A lone arginine stands out among the acidic and hydrophobic side chains of this site on the target, a type II toxin-antitoxin system MqsA family antitoxin from Bacillota. The binder was a nanobody. All structures and outcomes below came from computational prediction of the complex, and none was measured.

Target sequence: MDCIVCKGELIKKEINHIVDIEGQIIIIKNVPAEVCKQCGESFFENQVALRLEQIVEEIRSNKAEITIVNYYDKVA

Starting nanobody: QVQLVESGGGLVQVGGSLRLSCVVSGSISSVSYMGWYRQAPGKRREMVADISSGGRTHYAGSVKGRFTISRDNAKKTSYLQMNNVKPEDTGVYYCRLETFSGYWGQGTQVTVSS

Folding the sequences together gives this model.
Amino acid sequence: MDCIVCKGELIKKEINHIVDIEGQIIIIKNVPAEVCKQCGESFFENQVALRLEQIVEEIRSNKAEITIVNYYDKVA
Amino acid sequence: QVQLVESGGGLVQVGGSLRLSCVVSGSISSVSYMGWYRQAPGKRREMVADISSGGRTHYAGSVKGRFTISRDNAKKTSYLQMNNVKPEDTGVYYCRLETFSGYWGQGTQVTVSS
Repeated sequence: MDCIVCKGELIKKEINHIVDIEGQIIIIKNVPAEVCKQCGESFFENQVALRLEQIVEEIRSNKAEITIVNYYDKVA
Repeated sequence: QVQLVESGGGLVQVGGSLRLSCVVSGSISSVSYMGWYRQAPGKRREMVADISSGGRTHYAGSVKGRFTISRDNAKKTSYLQMNNVKPEDTGVYYCRLETFSGYWGQGTQVTVSS
């Protein structure tokens, strides 16, 4: 289980995924990821990546300045 | 450390085409949006287009149908194809990685002349 950037060890943890689009900061909390202990890079499985994109796409239309959601709770 | 370098700007005739490129150096998340913004003199910086890692695109209404954003994830590069350019497209074009830190390129000038 090696980081593709630096070959360091990956660990599983939950992280905050933060996107800043069109003047809105979107924080998605508790996202399951693999994080490299050596360089700090975050990697997401395909299903997680798809869900993150879905969450961002739904929220970005709201024209809010800041939106905070939990990875597991949000998506209608 | 992440760095963004734009290229492809310059002078273009009304109705012409220009292709901008932005290369990201350093590591980026597998889930990312790459965007293009522009700023005309005396105006606020505005979003032109962005594209997700999955290829989902968004465009400002003023460029929809004329500009196309694309990306090559393996090369960490985004492209902005500008077709049928108009005088109002003149400005400095900035590449942006839409993360919390909000990395910006230095900008590339596009000037549309008649």

Residues are numbered sequentially along each chain, not by an antibody scheme. In the starting model, that arginine, target Arg60, formed a salt bridge with binder Asp50 in CDR2. CDR1 reached a largely hydrophobic patch around target Phe44, and CDR3 lay against the target strand from Ile18 to Ile21. Each candidate was made from the current lead, initially this starting design.

S27N/R56H/H58Q ranked worse than the starting design. Binder Ser27 had hydrogen-bonded to target Glu41, binder Arg56 had formed a salt bridge with target Glu57, and binder His58 had hydrogen-bonded to target Glu57 and Arg60. The candidate could not be placed reliably. Its new side chains, though polar, may have lacked the charge or geometry for those links.

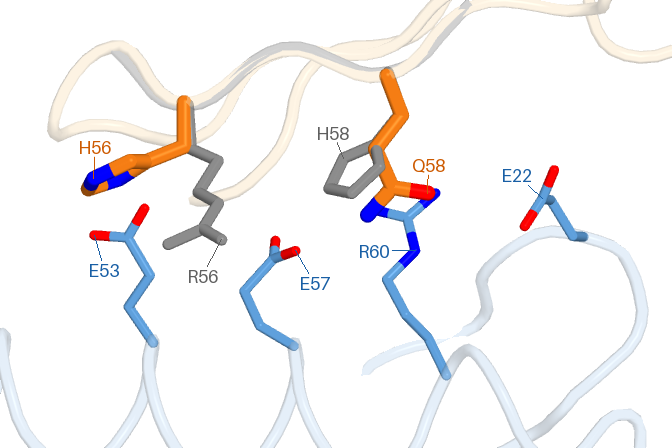
H58Q and R56H are laid onto the earlier pose near target Glu57 and Arg60, with old side chains gray, new ones orange and target residues blue. Throughout, dashed lines are the polar contacts of just the one model drawn; a bond that most other predictions lack is treated as absent in the text.

With V31I/E98L, the modelled interaction got weaker. Binder Val31 had nestled among target His17, Phe44, Ala49 and Leu52, while binder Glu98 had rested against target Ile21. Both edits added hydrophobic surface near hydrophobic partners, yet no dependable pose emerged, and their effects could not be separated.

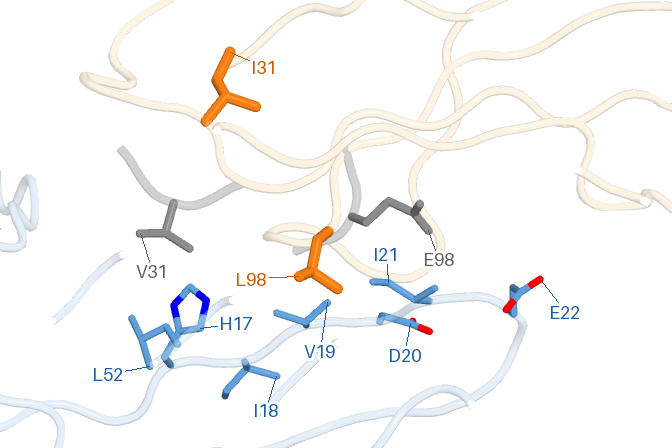
E98L and V31I are overlaid on the earlier pose beside target His17, Ile21 and Leu52.

E98G/F100Y was inferior by the score. It removed the binder side chain that had met target Ile21 and added a hydroxyl to the ring that had touched target Ile18. The resulting pose was uncertain, so a loosening of CDR3 by glycine was only one possible cause.

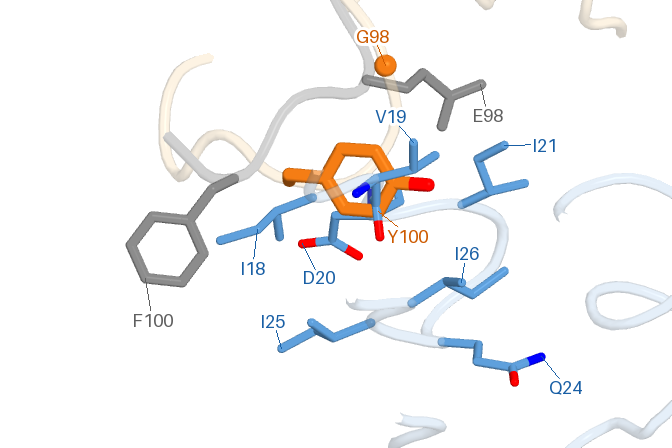
F100Y and E98G are shown on the earlier pose along target Ile18 to Ile21.

The candidate Y33I/E98D/T99S ranked worse. Binder Tyr33 had lain against target Ile21 and Val56 and hydrogen-bonded to Glu57, a bond that an isoleucine side chain cannot make. The other edits shortened binder Glu98 and Thr99, the latter having only grazed target Ile18 and Asp20. No trustworthy pose was available to show which loss mattered.

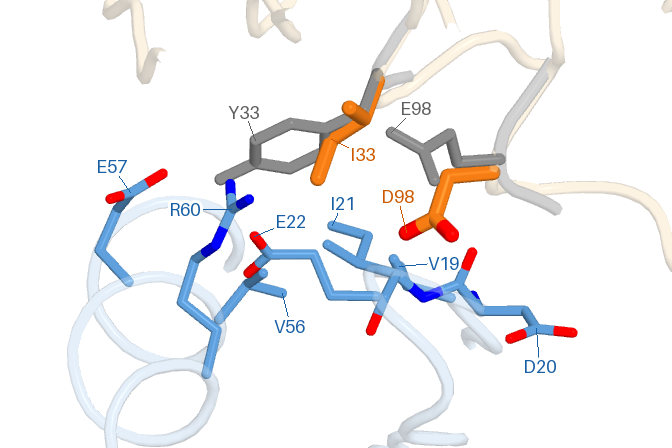
Y33I and E98D are superimposed on the earlier pose near target Ile21, Val56 and Glu57.

Y33H left the ranking about unchanged and was not carried forward. The nanobody took a different pose: where its tyrosine had met target Ile21, Val56 and Glu57, the histidine contacted target Glu41 and Phe43 and hydrogen-bonded to Glu41 and the Ser42 backbone. The tie therefore did not show that histidine could do the tyrosine's job.

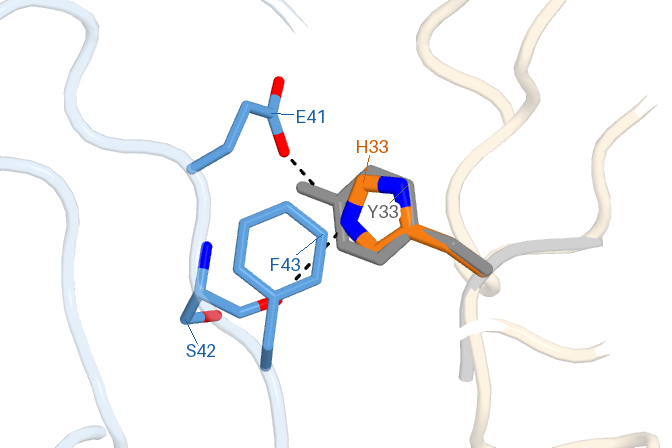
Y33H is shown beside target Glu41, Ser42 and Phe43, with the old binder laid onto the new pose.

D50S weakened the modelled interaction. Binder Asp50 had paired with target Arg60, and a short, neutral serine cannot form a salt bridge. Losing that pairing was the likely cause, although the candidate's placement was too doubtful to show new contacts.

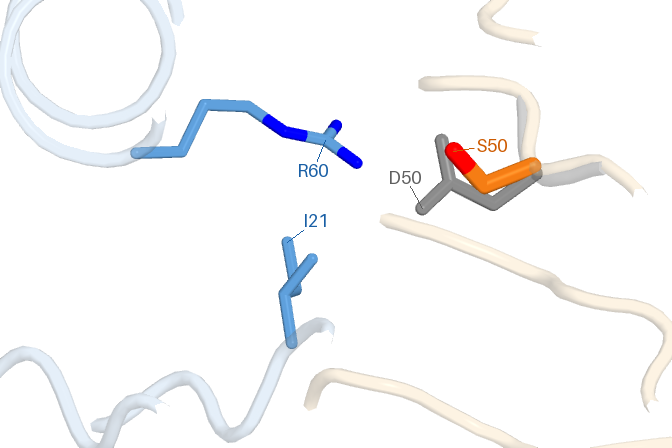
D50S is overlaid on the earlier pose near target Ile21 and Arg60.

S27Y ranked better and became the current lead. The binder's serine had offered a hydrogen bond to target Glu41, whereas the tyrosine spread across target Ile4, Val5, Glu41 and Phe43. The ring probably helped by covering hydrophobic surface beyond serine's reach. Elsewhere, binder Tyr33 gained packing against target Glu57, and binder Arg96 lost its packing against target Asp20.

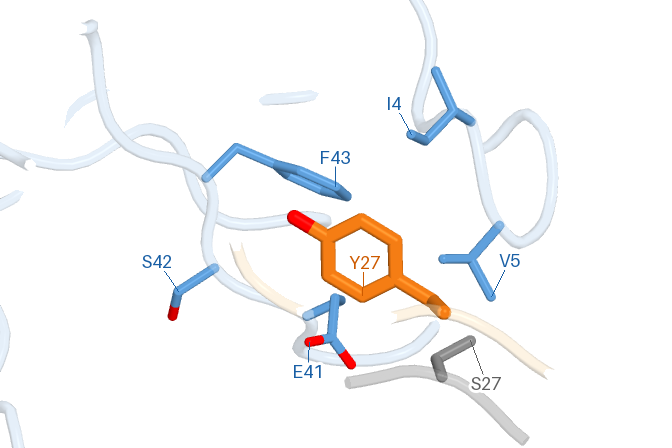
S27Y is shown with target Ile4, Val5, Glu41 and Phe43.

By the score, H58I was far inferior to the current lead. Binder His58 had hydrogen-bonded to target Glu57 while leaning on Arg60. Isoleucine offers neither a polar group nor a flat ring, which plausibly made it a poor neighbour for these charged residues. The prediction did not settle on a pose.

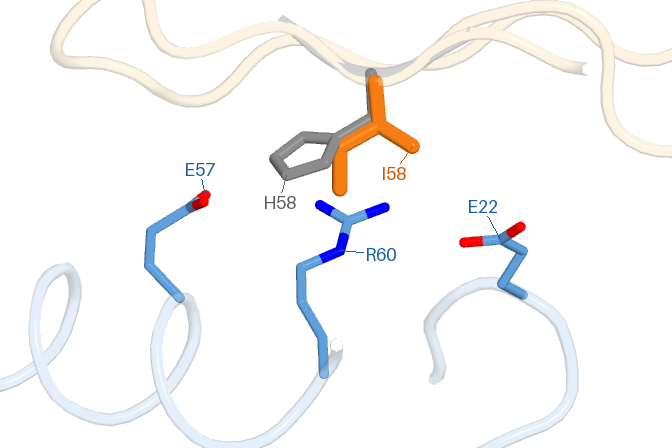
H58I is set onto the earlier pose among target Glu22, Glu57 and Arg60.

H58R also ranked far worse, and its placement was unreliable. Arginine could in principle have replaced the histidine's bond to target Glu57, but it is longer and would have brought positive charge beside target Arg60. Together, the two edits suggested that this position suited a compact, polar ring.

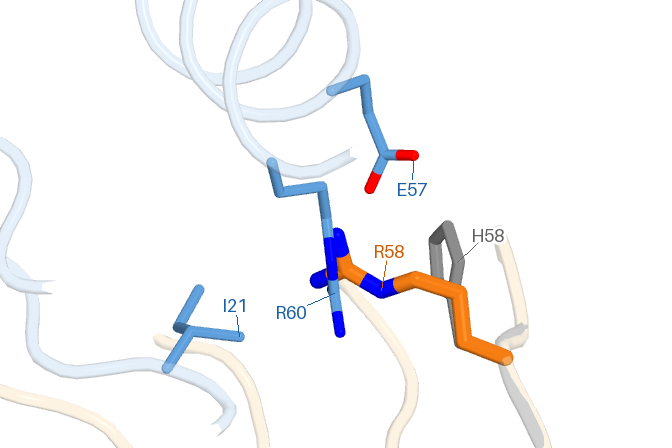
H58R is laid onto the earlier pose near target Ile21, Glu57 and Arg60.

V31L made the modelled interaction much weaker. Binder Val31 had fitted against target His17, Phe44, Ala49 and Leu52, and no credible pose was found with leucine. Leucine is also hydrophobic but branches farther from the backbone, so its shape may have been the difficulty.

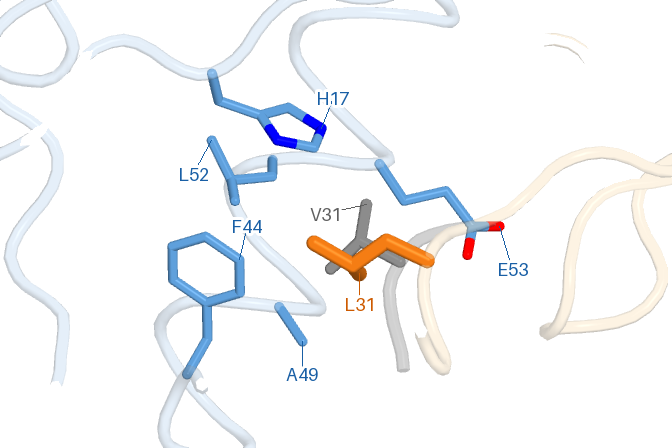
V31L is shown with target His17, Phe44, Ala49 and Leu52.

G54S/S101G was superior by the score, and both edits were kept. Binder Gly54 had hydrogen-bonded to target Glu53 through its backbone, and serine now engaged that carboxylate with its hydroxyl. Binder position 101 had no lasting target contact before or after. Hydrogen bonds also appeared from binder Tyr37 to the target Glu22 backbone, and between the backbones of binder Glu98 and target Asp20. The new serine offered the more direct explanation, but S101G could have helped by letting CDR3 adjust.

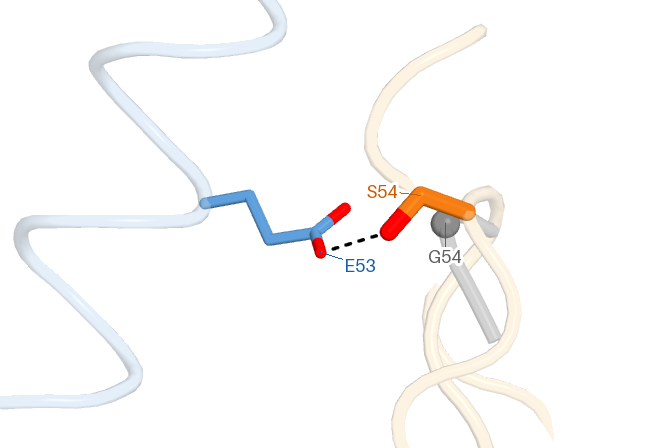
G54S is shown beside target Glu53.

S29W ranked far worse than the current lead. Binder Ser29 had only brushed target Phe44, and the tryptophan candidate could not be positioned with confidence. So slight a contact did not explain the drop, though the large ring may have disturbed CDR1.

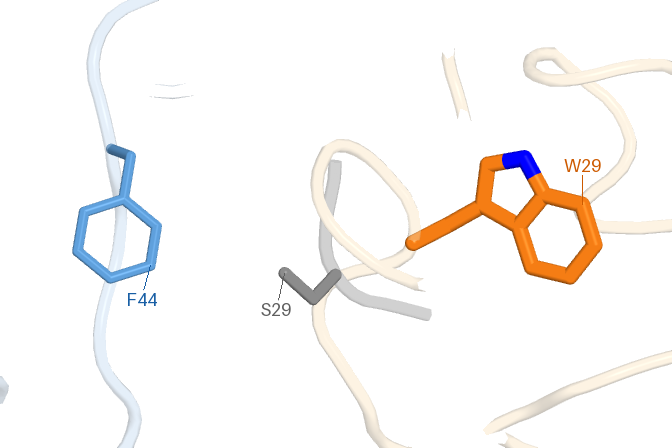
S29W is shown next to target Phe44.

With V31F/S53G/R96W, the modelled interaction got stronger, and this candidate became the current lead. Binder Phe31 kept valine's partners and extended to target Val19, Glu53 and Val56. Given the leucine result, a flat ring may have fitted where a longer branched chain did not. Binder Gly53 made a backbone hydrogen bond to target Glu53, which serine had scarcely reached. Binder Trp96 lay against target Ile21, giving up arginine's salt bridge and hydrogen bond with target Asp20.

Nearby contacts shifted too. Binder Ser30 gained a hydrogen bond to the target Phe44 backbone, and binder Glu98 moved its packing from target Ile21 to Val19. Binder Glu98 and Phe100 lost backbone bonds to the target strand, and binder Asp50 came close to the like charge of target Glu22. No single edit could be credited with the net gain.

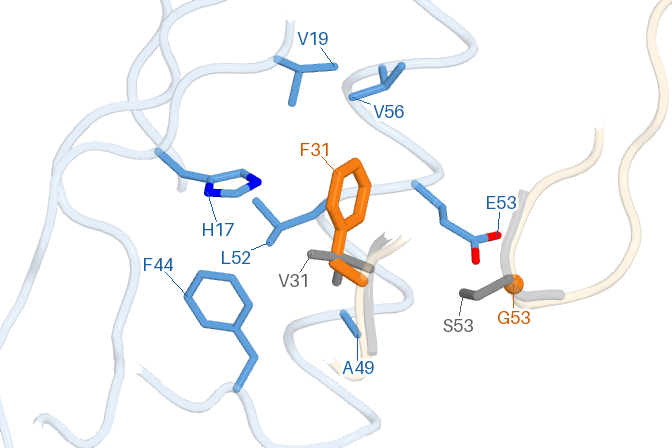
V31F and S53G are shown with target His17, Val19, Phe44, Glu53 and Val56.

F31W/R56Q was far inferior by the score and gave no dependable pose. Binder Phe31 had filled the patch between target His17, Phe44 and the helix, where tryptophan may have been too large. Binder Arg56 had rested on target Glu57, however, so losing its length and positive charge could also have contributed.

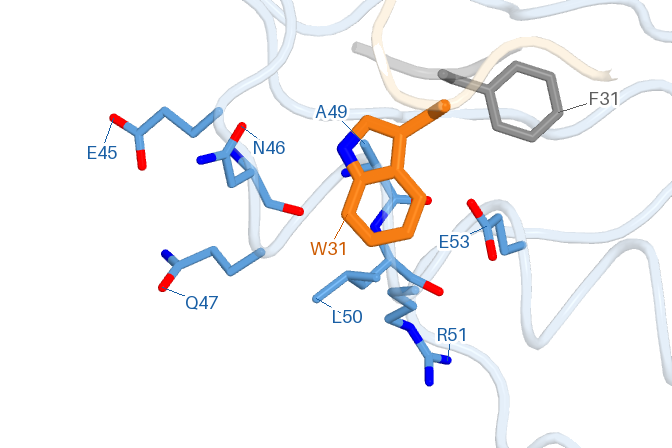
F31W is overlaid on the earlier pose near target Asn46, Ala49, Leu50 and Glu53.

E98L, this time alone, ranked far worse. Binder Glu98 had been lying against target Val19 and Asp20 and hydrogen-bonding to the Asp20 backbone. Leucine's contacts could not be established, but its side chain cannot make that bond, which suggested that this strand needed a polar partner as well as packing.

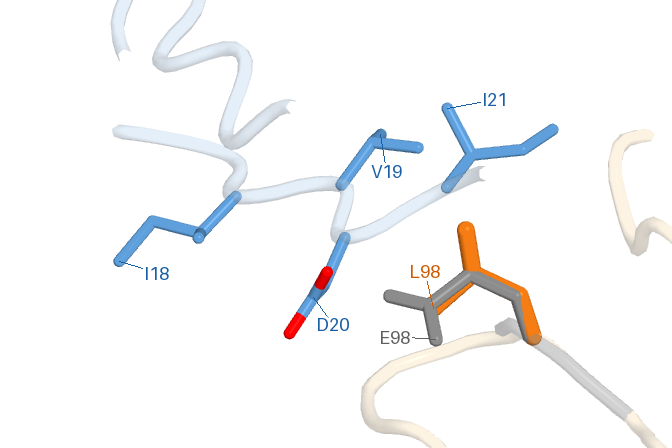
E98L is placed on the earlier pose along target Ile18, Val19, Asp20 and Ile21.

After S54D, the modelled interaction was much weaker. Binder Ser54 had held target Glu53 through both its backbone and its hydroxyl. Aspartate replaced a hydrogen-bond donor with a negative charge, so repulsion was a reasonable inference, although the pose remained unresolved.

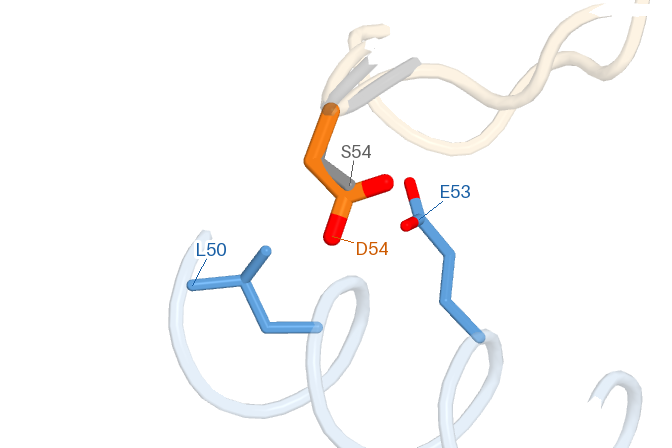
S54D is superimposed on the earlier pose beside target Leu50 and Glu53.

S30L ranked far worse. The hydrogen bond from binder Ser30 to the target Phe44 backbone disappeared, and leucine found no stable contact in its place. Neighbouring binder Phe31 lost target His17, Val19 and Phe44 and picked up Leu50, while binder Phe100 gained target Glu41. The serine therefore seemed to help hold its aromatic neighbour in the patch.

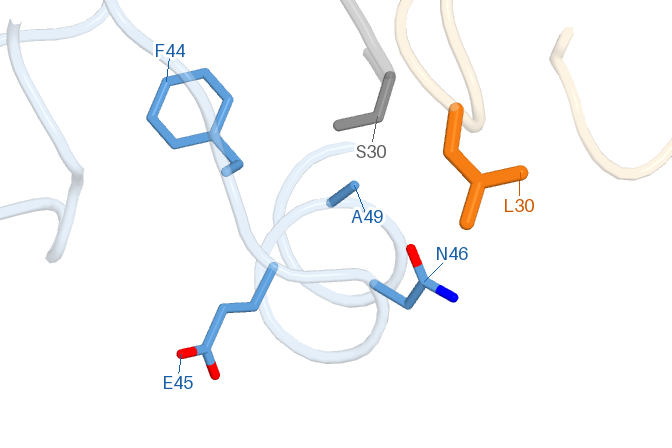
S30L is shown with target Phe44, Glu45, Asn46 and Ala49.

Y27W/F100A was superior by the score and was kept. In the current lead, binder Tyr27 had by then been covering target Ile4, Val5 and Phe43, and tryptophan retained these while regaining Glu41. Binder Phe100 had come to rest on target His17, Ser42 and Phe44, whereas alanine only skimmed target His17 and Ile18. Binder Thr99 gained a backbone hydrogen bond to target His17, and binder Phe31 lost target Ala49. The broader ring, the extra room in CDR3, or both could have produced the gain.

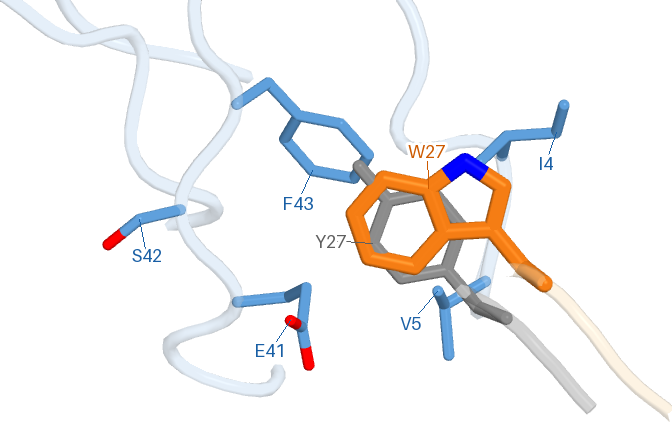
Y27W is shown against target Ile4, Val5, Glu41 and Phe43.

This last candidate was the best overall. It ranked far better than the start, had a confidently predicted interface, and carried the net edits S27W/V31F/S53G/G54S/R96W/F100A/S101G.

Final nanobody: QVQLVESGGGLVQVGGSLRLSCVVSGWISSFSYMGWYRQAPGKRREMVADISGSGRTHYAGSVKGRFTISRDNAKKTSYLQMNNVKPEDTGVYYCWLETAGGYWGQGTQVTVSS

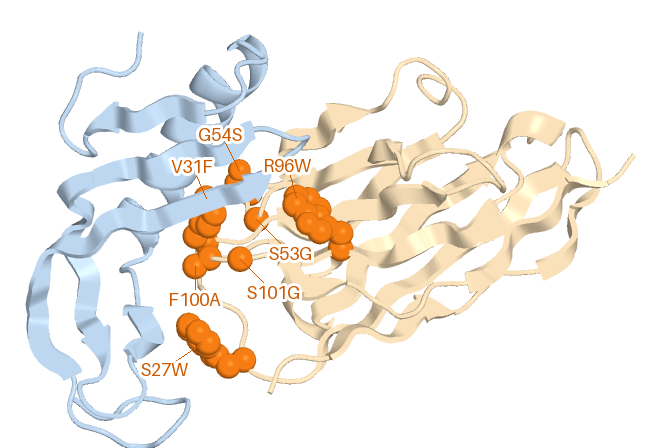
The whole final complex is shown with the target pale blue, the binder pale orange and the side chains that differ from the start as orange spheres.

Against this target, the predictions favored aromatic side chains on the hydrophobic patches, flanked by well-placed hydrogen bonds. Binder position 27 suited tyrosine or tryptophan over target Ile4, Val5 and Phe43, and binder Tyr33 spanned target Ile21 and the helix. Binder Phe31 in the target Phe44 patch and binder Trp96 on target Ile21 completed the aromatic set, though they were favored only as part of a combined edit.

On the polar side, the predictions favored a small hydrogen-bond donor at binder position 30 for the target Phe44 backbone, and another at 54 for target Glu53. They also favored keeping binder Asp50 and His58 at target Arg60, and binder Glu98 along the target strand, while binder position 100 did not need a ring. The things to avoid in the binder were an acid at 54, loss of the acid at 50, isoleucine or arginine at 58, leucine at 30, 31 or 98, and tryptophan at 29 and possibly at 31.